Binder side chains at the surface of a DUF5071 domain

A tryptophan in a loop near the amino terminus is the most distinctive residue of the site considered here, which also takes in a second tryptophan loop, neighbouring helices and the carboxy-terminal tail. The target is a DUF5071 domain-containing protein from Eubacteriales, and the binder is a helical miniprotein of 68 residues. All structures and effects on binding described here come from computational prediction, not from experiment.

Target sequence: MYSINSIMDMLKWDKSRKIQRKGLRLAGKVRSVNVFLQPMDSEHNKNVWENCAKVLYEKPDETLSPYLIPLLEWLQDLTWPGAIIILERLGKYGDIEKLGFALNECVMRAYVTKDKMWLMHMSELLSYDRIIKNLQLSTIKMLKSFRVDCAE

Starting binder sequence: NRIYKIAFRIARFFGFSKEEAESKVDALKEEVENADFDDDDEDGEAERRRYKYRKLKEFKEAVEREHQ

This is the structural model for those sequences.
Amino acid sequence: MYSINSIMDMLKWDKSRKIQRKGLRLAGKVRSVNVFLQPMDSEHNKNVWENCAKVLYEKPDETLSPYLIPLLEWLQDLTWPGAIIILERLGKYGDIEKLGFALNECVMRAYVTKDKMWLMHMSELLSYDRIIKNLQLSTIKMLKSFRVDCAE
Amino acid sequence: NRIYKIAFRIARFFGFSKEEAESKVDALKEEVENADFDDDDEDGEAERRRYKYRKLKEFKEAVEREHQ
């Protein structure tokens, strides 16, 4: 029997590919989402972040729905391990009303705390037609002001 | 593809002009596209993805350092 701590140890980047694959299989059976959410600060080791994001990516929408705000917090820096995996997962999230509510909360928080990089990174969600078509106009306007158009 | 758009926006965030950001991203794209990975390895796609993320992180650190 594997404890949560043992499973998380298998998910570290420095473990062999075989150990990481076993850890991913075992983690897929864990019901809790919270154990795979990482503290979004510079003080914590990020060794497990990518594999935790892979585990969360496979969870269904209804399982992720209470954690949309923590998932959006992972987008504070898209160079963080797992961040682009989480971005892609949120792009496929089906209930745009729930995602839009969480996104608006995060956008307002980023604005008040002057976290311009988080705003810029959350604006990557506007690349998904389903999200931009169903999001509040005020939220779209805020995100667009921090998104620089690029060629292609 | 998404990675290069993100890199462009990061360079612009730190204050580089459009032309400078495009030049830096072109250099990143050349480096990433010329990297060789063993596509026959079952973990080859995962290794390529990790490499791209590592290069994006290095890119951010470099543009932050150069302009700041």

In the starting model, the binder's first helix lies along the target's Met117, Met120, His121 and Glu124, while its third helix faces the target's Arg17, Glu50, Asp77 and Thr79. Every mutation is in the binder, and each variant is built on and compared with the running best, initially the starting design.

(1) When arginine 2 to phenylalanine, arginine 9 to glutamate and glutamate 42 to threonine are introduced, predicted binding declines sharply. No reliable complex emerges. Both arginines formed salt bridges with the target's Glu124, so the variant plausibly suffers from removing two positive partners and bringing a negative charge close.

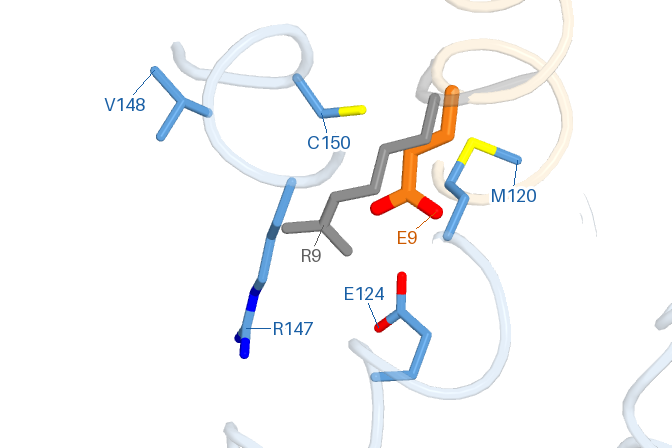
Arginine 9 to glutamate near the target's Glu124 and Arg147, with the old side chain gray, the new one orange and target residues blue. Here and below, any dashes link polar atoms that lie close in one sampled model; the text counts only contacts that most of the models share.

(2) Predicted binding after isoleucine 6 to valine, glutamate 47 to tyrosine and lysine 60 to tyrosine is much weaker, and the binder's placement is uncertain. The tyrosines cannot reproduce the salt bridges from Glu47 to the target's Arg17 and from Lys60 to its Asp77. Valine also shortens a side chain that rested on the target's Leu78 and Ile84.

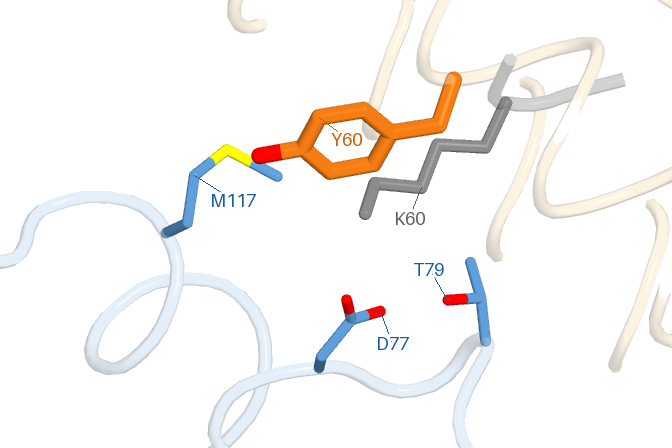
Lysine 60 to tyrosine, with the target's Asp77, Thr79 and Met117.

(3) From what the model says, arginine 9 to glycine with isoleucine 10 to methionine likely diminishes binding. Glycine gives up the salt bridge to the target's Glu124 and may loosen the helix, while methionine lies against the target's Thr79 instead of His121. The binder's Lys5 takes up pairing with that glutamate, apparently without making good the loss.

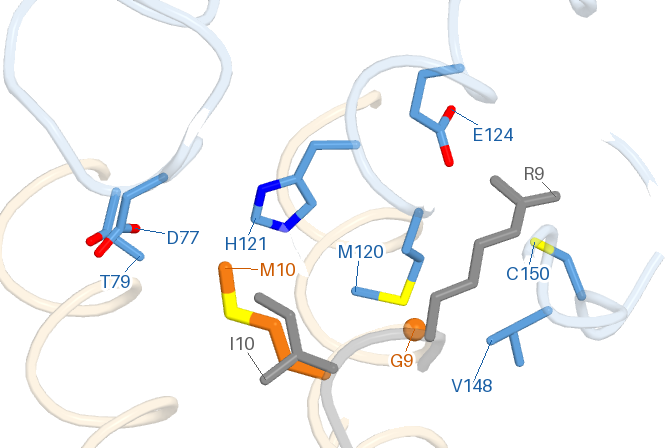
Arginine 9 to glycine and isoleucine 10 to methionine, with the target's Thr79, His121 and Glu124.

(4) All told, the variant with arginine 2 to alanine, isoleucine 3 to valine and aspartate 43 to glutamate is predicted to bind more weakly. Alanine loses the arginine's hold on the target's Leu87, Glu124 and Tyr128, probably the main cost. Position 3 still only grazes the target, and Glu43 keeps a salt bridge to the target's Arg21 but not to Arg17.

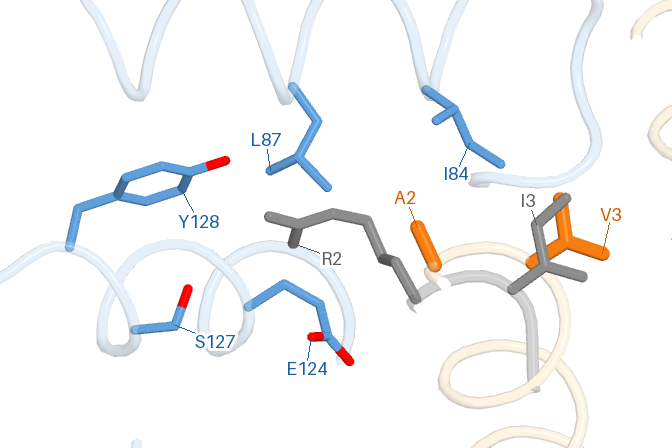
Arginine 2 to alanine and isoleucine 3 to valine, with the target's Ile84, Leu87, Glu124 and Tyr128.

(5) Isoleucine 10 to lysine, arginine 12 to phenylalanine and lysine 60 to isoleucine: predicted binding deteriorates severely. The model cannot settle on an arrangement. Ile10 packed against the target's His121, where a charge may be hard to bury, and Arg12 against its Val148. Isoleucine at 60 cannot pair with the target's Asp77.

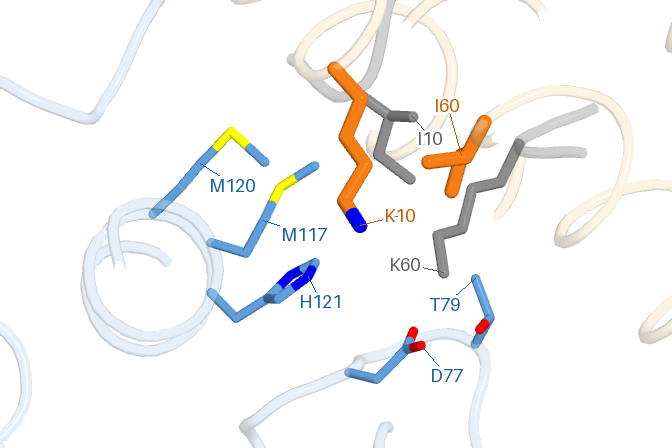
Isoleucine 10 to lysine and lysine 60 to isoleucine, with the target's Asp77, Thr79 and His121.

(6) When isoleucine 3 to tyrosine and arginine 9 to tyrosine are introduced, modelled binding declines. Tyr3 finds no stable partner. Tyr9 covers the target's Met120, Glu124 and Cys150 but forms no salt bridge, suggesting that packing does not replace charge here. The third helix also loses salt bridges to the target's Arg17 and Arg21.

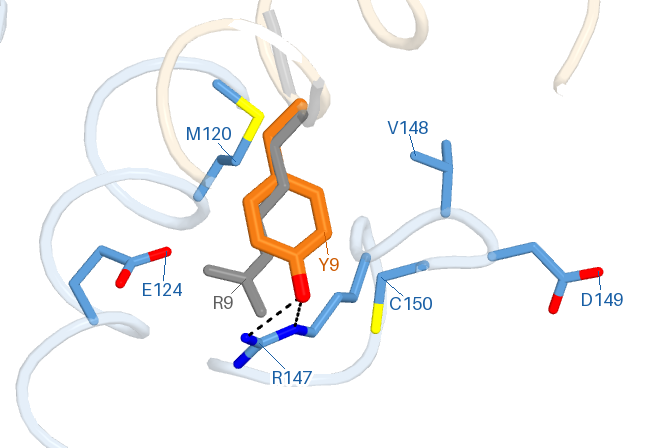
Arginine 9 to tyrosine, with the target's Met120, Glu124 and Cys150.

(7) Predicted binding after arginine 9 to lysine and histidine 67 to asparagine is stronger, and this variant becomes the running best. Lysine keeps the salt bridge to the target's Glu124 and lies along its Val148 and Cys150, without the arginine's close approach to the target's positively charged Arg147. Since position 67 makes no lasting contact, relief of that repulsion is a reasonable, though unproven, explanation.

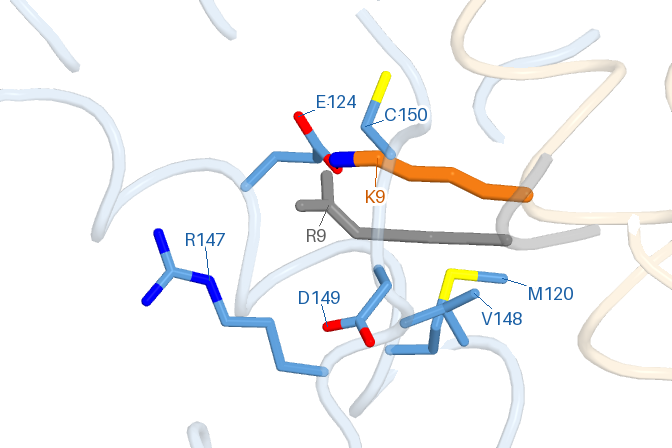
Arginine 9 to lysine, with the target's Glu124, Arg147, Val148 and Cys150.

(8) According to the model, combining arginine 2 to tryptophan, phenylalanine 8 to valine, alanine 46 to valine and arginine 50 to leucine likely diminishes binding. Tryptophan packs against the target's Ile84 and Leu87 but forfeits the bonds to its Glu124, Ser127 and Tyr128. Val8 no longer reaches the target's Ala151, and Leu50 cannot hydrogen-bond to the backbone of the target's Trp13. A new contact between Val46 and the target's Asp14 seems insufficient compensation.

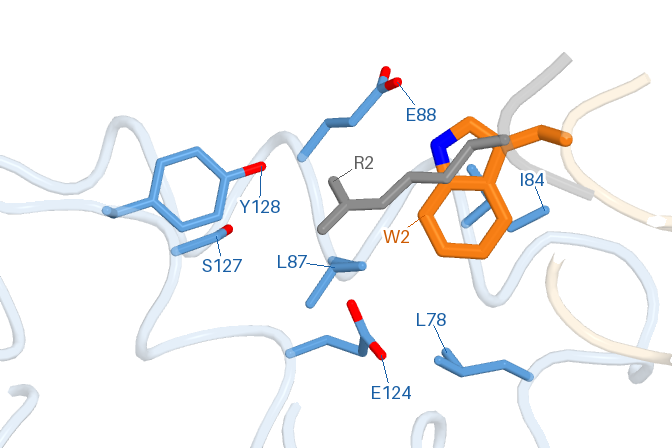
Arginine 2 to tryptophan, with the target's Ile84, Leu87, Glu124, Ser127 and Tyr128.

(9) Overall, the variant with lysine 9 to arginine and serine 23 to alanine is predicted to bind far more weakly. Arginine regains its hydrogen bond to the backbone of the target's Val148, but again approaches the target's Arg147. This fits the proposed repulsion, although the contacts hardly explain so large a fall. Position 23, away from the interface, could contribute indirectly.

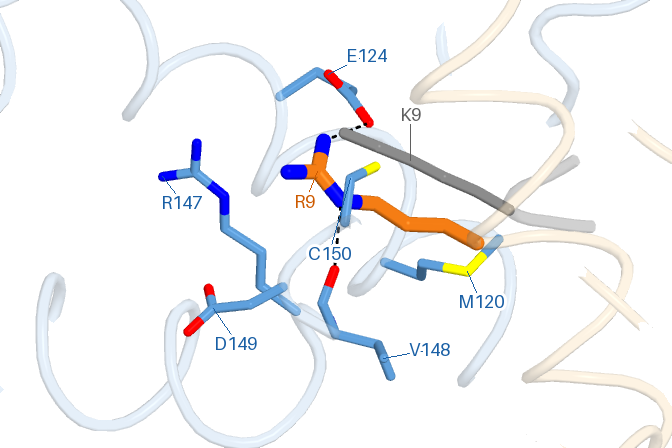
Lysine 9 to arginine, with the target's Glu124, Arg147 and Val148.

(10) Lysine 9 to tryptophan, phenylalanine 14 to valine, arginine 49 to tyrosine and lysine 60 to isoleucine: computed binding deteriorates greatly. No dependable binding mode is found. The mutations remove the binder's salt bridges from these positions to the target's Glu124, Glu50 and Asp77, and shrink a side chain covering its Met117. The cost cannot be apportioned among them.

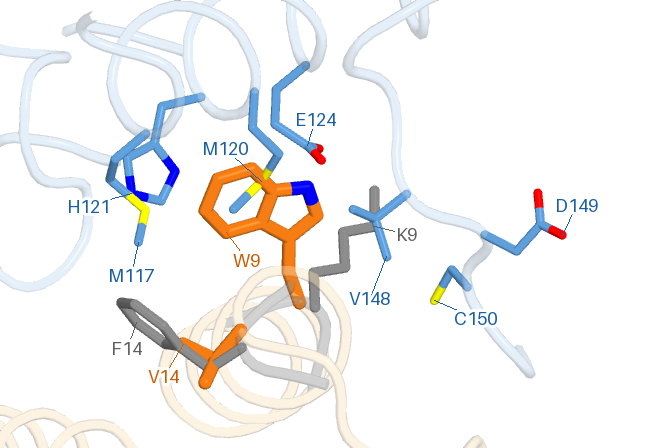
Lysine 9 to tryptophan and phenylalanine 14 to valine, laid onto the earlier design's pose, with the target's Met117, Met120 and Glu124.

(11) When aspartate 43 to serine and tyrosine 53 to tryptophan are introduced, predicted binding holds roughly steady, and the running best is retained. Asp43 was only marginally in contact. Tryptophan meets the same target residues as tyrosine, Trp13, Trp80 and Pro81, so this ring-rich patch appears to accept either aromatic side chain.

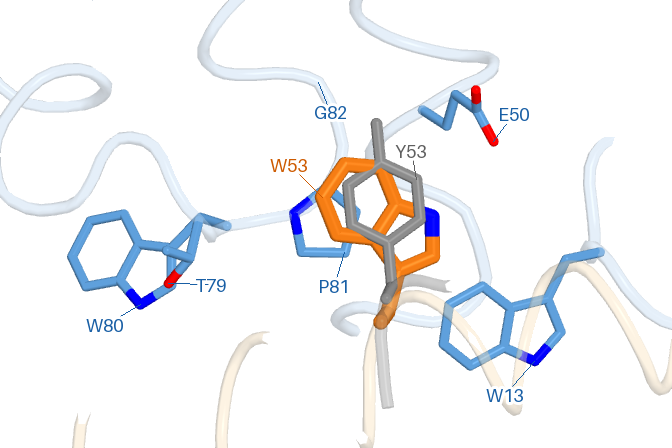
Tyrosine 53 to tryptophan, with the target's Trp13, Trp80 and Pro81.

(12) Predicted binding after glutamate 42 to aspartate, arginine 50 to glutamine, leucine 56 to phenylalanine and lysine 57 to alanine is stronger, and all four are carried forward. The glutamate scarcely reached the target, whereas the shorter aspartate rests on the target's Ser16 and forms a salt bridge and a backbone hydrogen bond with its Arg17. This is the clearest gain, though it is not tested alone. Gln50 and Phe56 preserve packing on the target's Trp13 and Thr79 respectively, and position 57 remains out of contact.

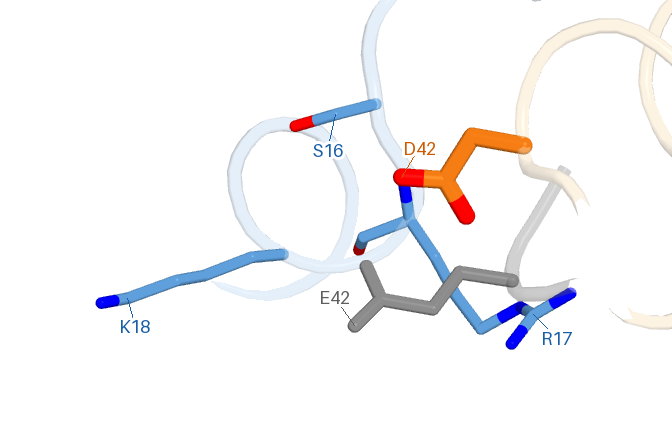
Glutamate 42 to aspartate, with the target's Ser16, Arg17 and Lys18.

(13) The model suggests that lysine 18 to glutamine, arginine 49 to leucine and tyrosine 53 to glutamate together likely diminish binding. Leucine loses the arginine's contacts with the target's Trp13, Gln20 and Glu50. Glu53 abandons the tryptophan and proline patch and sits beside that same target glutamate, so attraction probably gives way to repulsion. Lys18 had only brushed the target's tail.

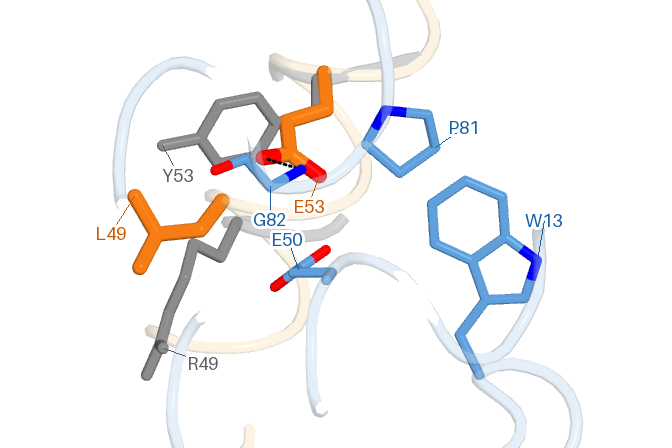
Tyrosine 53 to glutamate and arginine 49 to leucine, the old binder laid onto the new pose, with the target's Trp13, Glu50 and Pro81.

(14) All told, the variant with aspartate 42 to asparagine and glutamate 45 to lysine is expected to bind more weakly. Both acids formed salt bridges with the target's Arg17. Asparagine retains only contact with the target's Ser16, and lysine makes none that persists, which suggests that the arginine needs an acidic partner nearby.

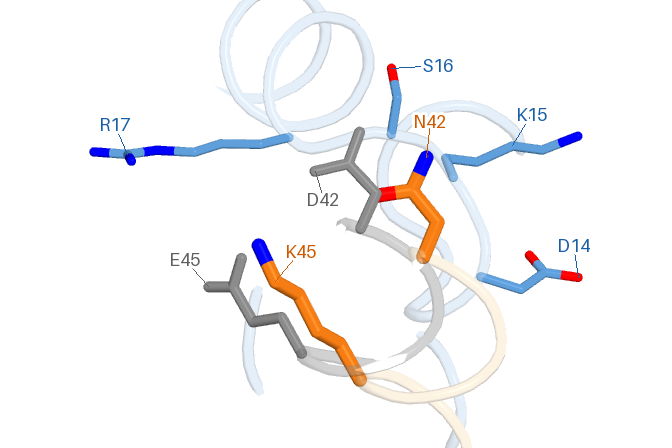
Aspartate 42 to asparagine and glutamate 45 to lysine, with the target's Ser16 and Arg17.

(15) Phenylalanine 14 to leucine, aspartate 43 to asparagine and glutamate 45 to tyrosine: predicted binding improves, giving a new running best. Tyr45 trades a salt bridge for packing against the target's Arg17, which still pairs with the binder's Asp42. Leu14 keeps contact with the target's Met117, and position 43 remains unengaged. The binder's Lys9 and Phe13 now also reach the target's Met120 and Phe146 respectively, so better seating of the first helix may contribute.

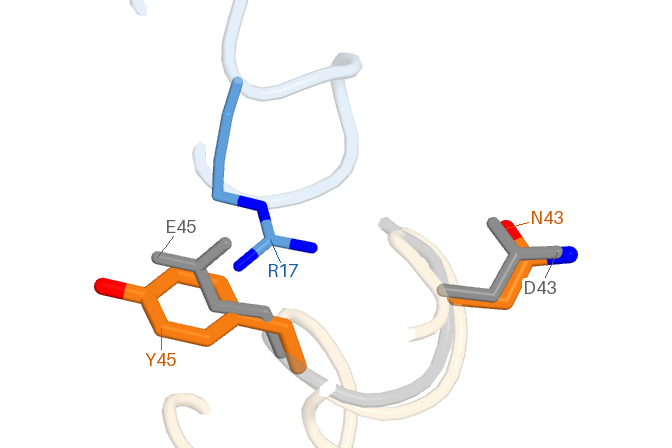
Glutamate 45 to tyrosine and aspartate 43 to asparagine, with the target's Arg17.

(16) When glutamine 50 to arginine and tyrosine 53 to aspartate are introduced, modelled binding declines. Position 50 packs on the target's Trp13 with either side chain. Asp53 still touches the target's Trp13 and Pro81 but loses its Glu50 and Trp80, consistent with this patch preferring a ring to an acid.

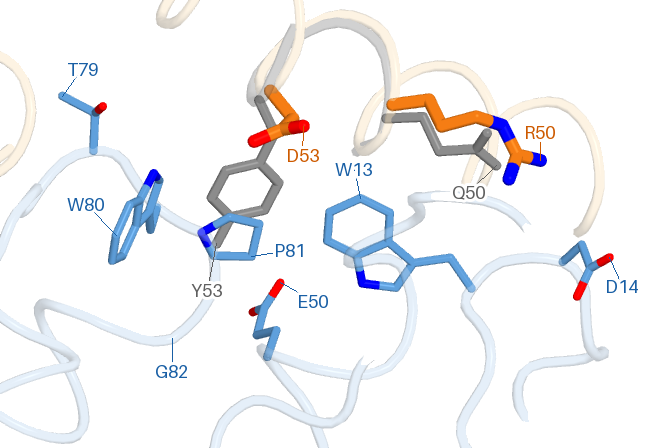
Tyrosine 53 to aspartate and glutamine 50 to arginine, with the target's Trp13, Glu50, Trp80 and Pro81.

(17) Predicted binding after phenylalanine 13 to tryptophan, aspartate 42 to asparagine and phenylalanine 56 to methionine is much weaker. The binder's new tryptophan misses the target's Phe146, and the neighbouring Lys9 and Leu14 lose contact with the target's methionines, hinting that the larger ring unseats the helix. Asn42 again sacrifices the salt bridge to the target's Arg17, while Met56 stays on its Thr79.

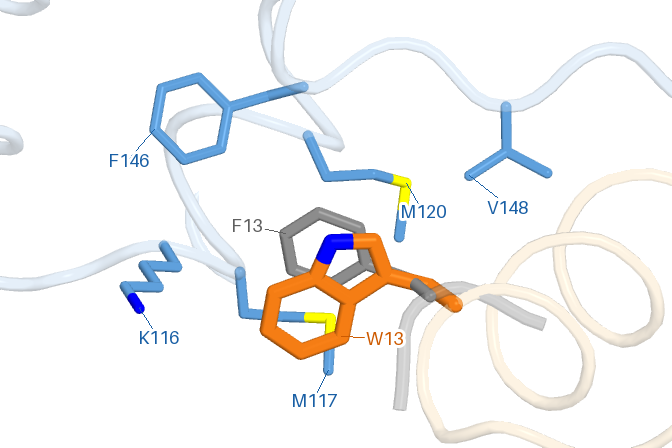
Phenylalanine 13 to tryptophan, with the target's Met117, Met120, Phe146 and Val148.

(18) From what the model says, aspartate 42 to glutamate, alanine 46 to serine and glutamate 64 to arginine likely diminish binding. Although equally charged, Glu42 fails to bridge to the target's Arg17, implying that side-chain length matters. Ser46 gains a hydrogen bond to the backbone of the target's Trp13, apparently too little to compensate, and position 64 stays clear of the target.

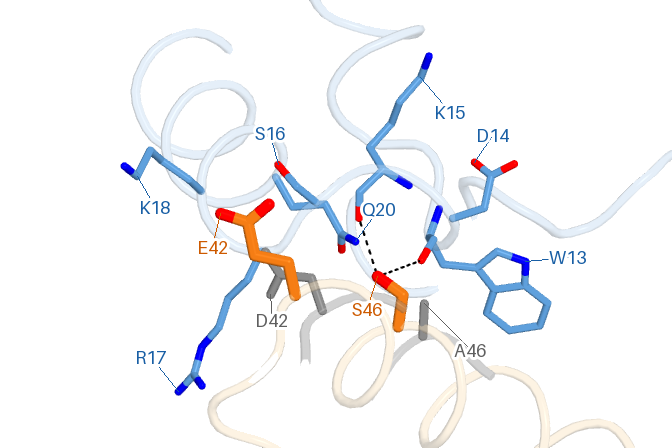
Aspartate 42 to glutamate and alanine 46 to serine, with the target's Trp13, Asp14, Ser16 and Arg17.

(19) On balance, the variant with isoleucine 6 to tryptophan and aspartate 41 to tryptophan is predicted to bind far more weakly. Trp6 extends beyond the isoleucine's contacts to the target's Ile84, Leu87, Met120 and His121, but the binder's Arg2 loses its bonds to the target's Glu124 and Ser127 and turns to its Glu88. The extra bulk seems to displace a useful neighbour. Position 41 goes from slight contact to none that lasts.

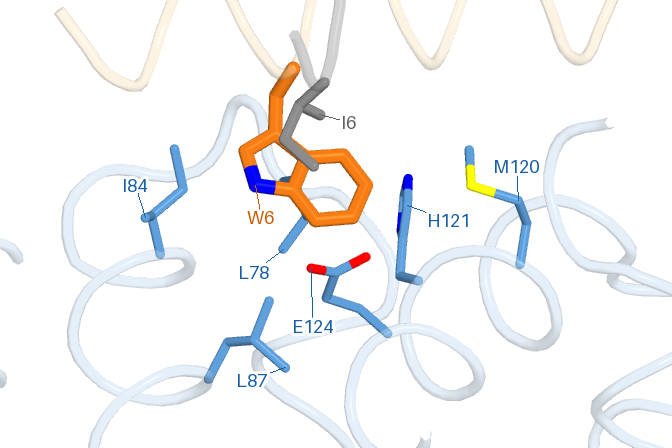
Isoleucine 6 to tryptophan, with the target's Leu78, Ile84, Leu87 and Glu124.

The best design overall is variant 15, which also carries the mutations of variants 7 and 12. Its interface is modelled with confidence, and it is predicted to bind far better than the starting design.

Final binder sequence: NRIYKIAFKIARFLGFSKEEAESKVDALKEEVENADFDDDDDNGYAERRQYKYRKFAEFKEAVERENQ

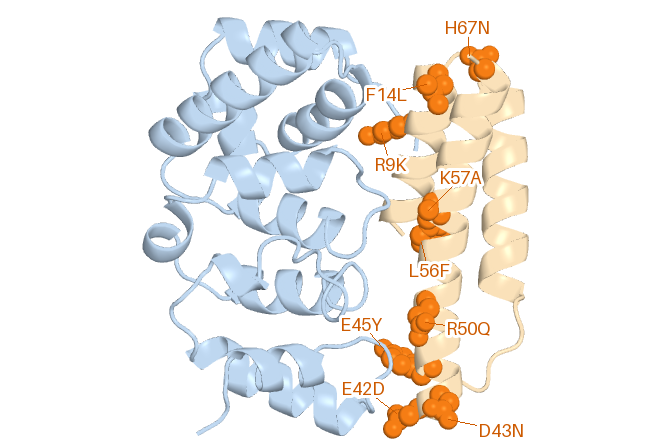
The final complex, with the target pale blue, the binder pale orange and side chains that differ from the start as orange spheres.

Because the mutations always come in groups, preferences at individual positions remain inferences. On the binder's first helix, the predictions favor two positive partners for the target's Glu124: arginine at 2, and lysine at 9, which avoids the target's Arg147. They also favor hydrophobic side chains of restrained size, with isoleucine at 6 and 10, phenylalanine at 13 and leucine at 14, covering the target's Leu78, Met117, Met120, His121 and Phe146.

On the third helix, the predictions favor aspartate at 42 and tyrosine at 45 around the target's Arg17, an aromatic ring at 53 against its Trp13, Trp80 and Pro81, and phenylalanine at 56 on its Thr79. Arginine at 49 and lysine at 60 supply partners for the target's Glu50 and Asp77. The changes to avoid, on this computed evidence, are removing those positive charges, placing an acid at 53, neutralizing or lengthening the aspartate at 42, and putting tryptophan at 6 or 13.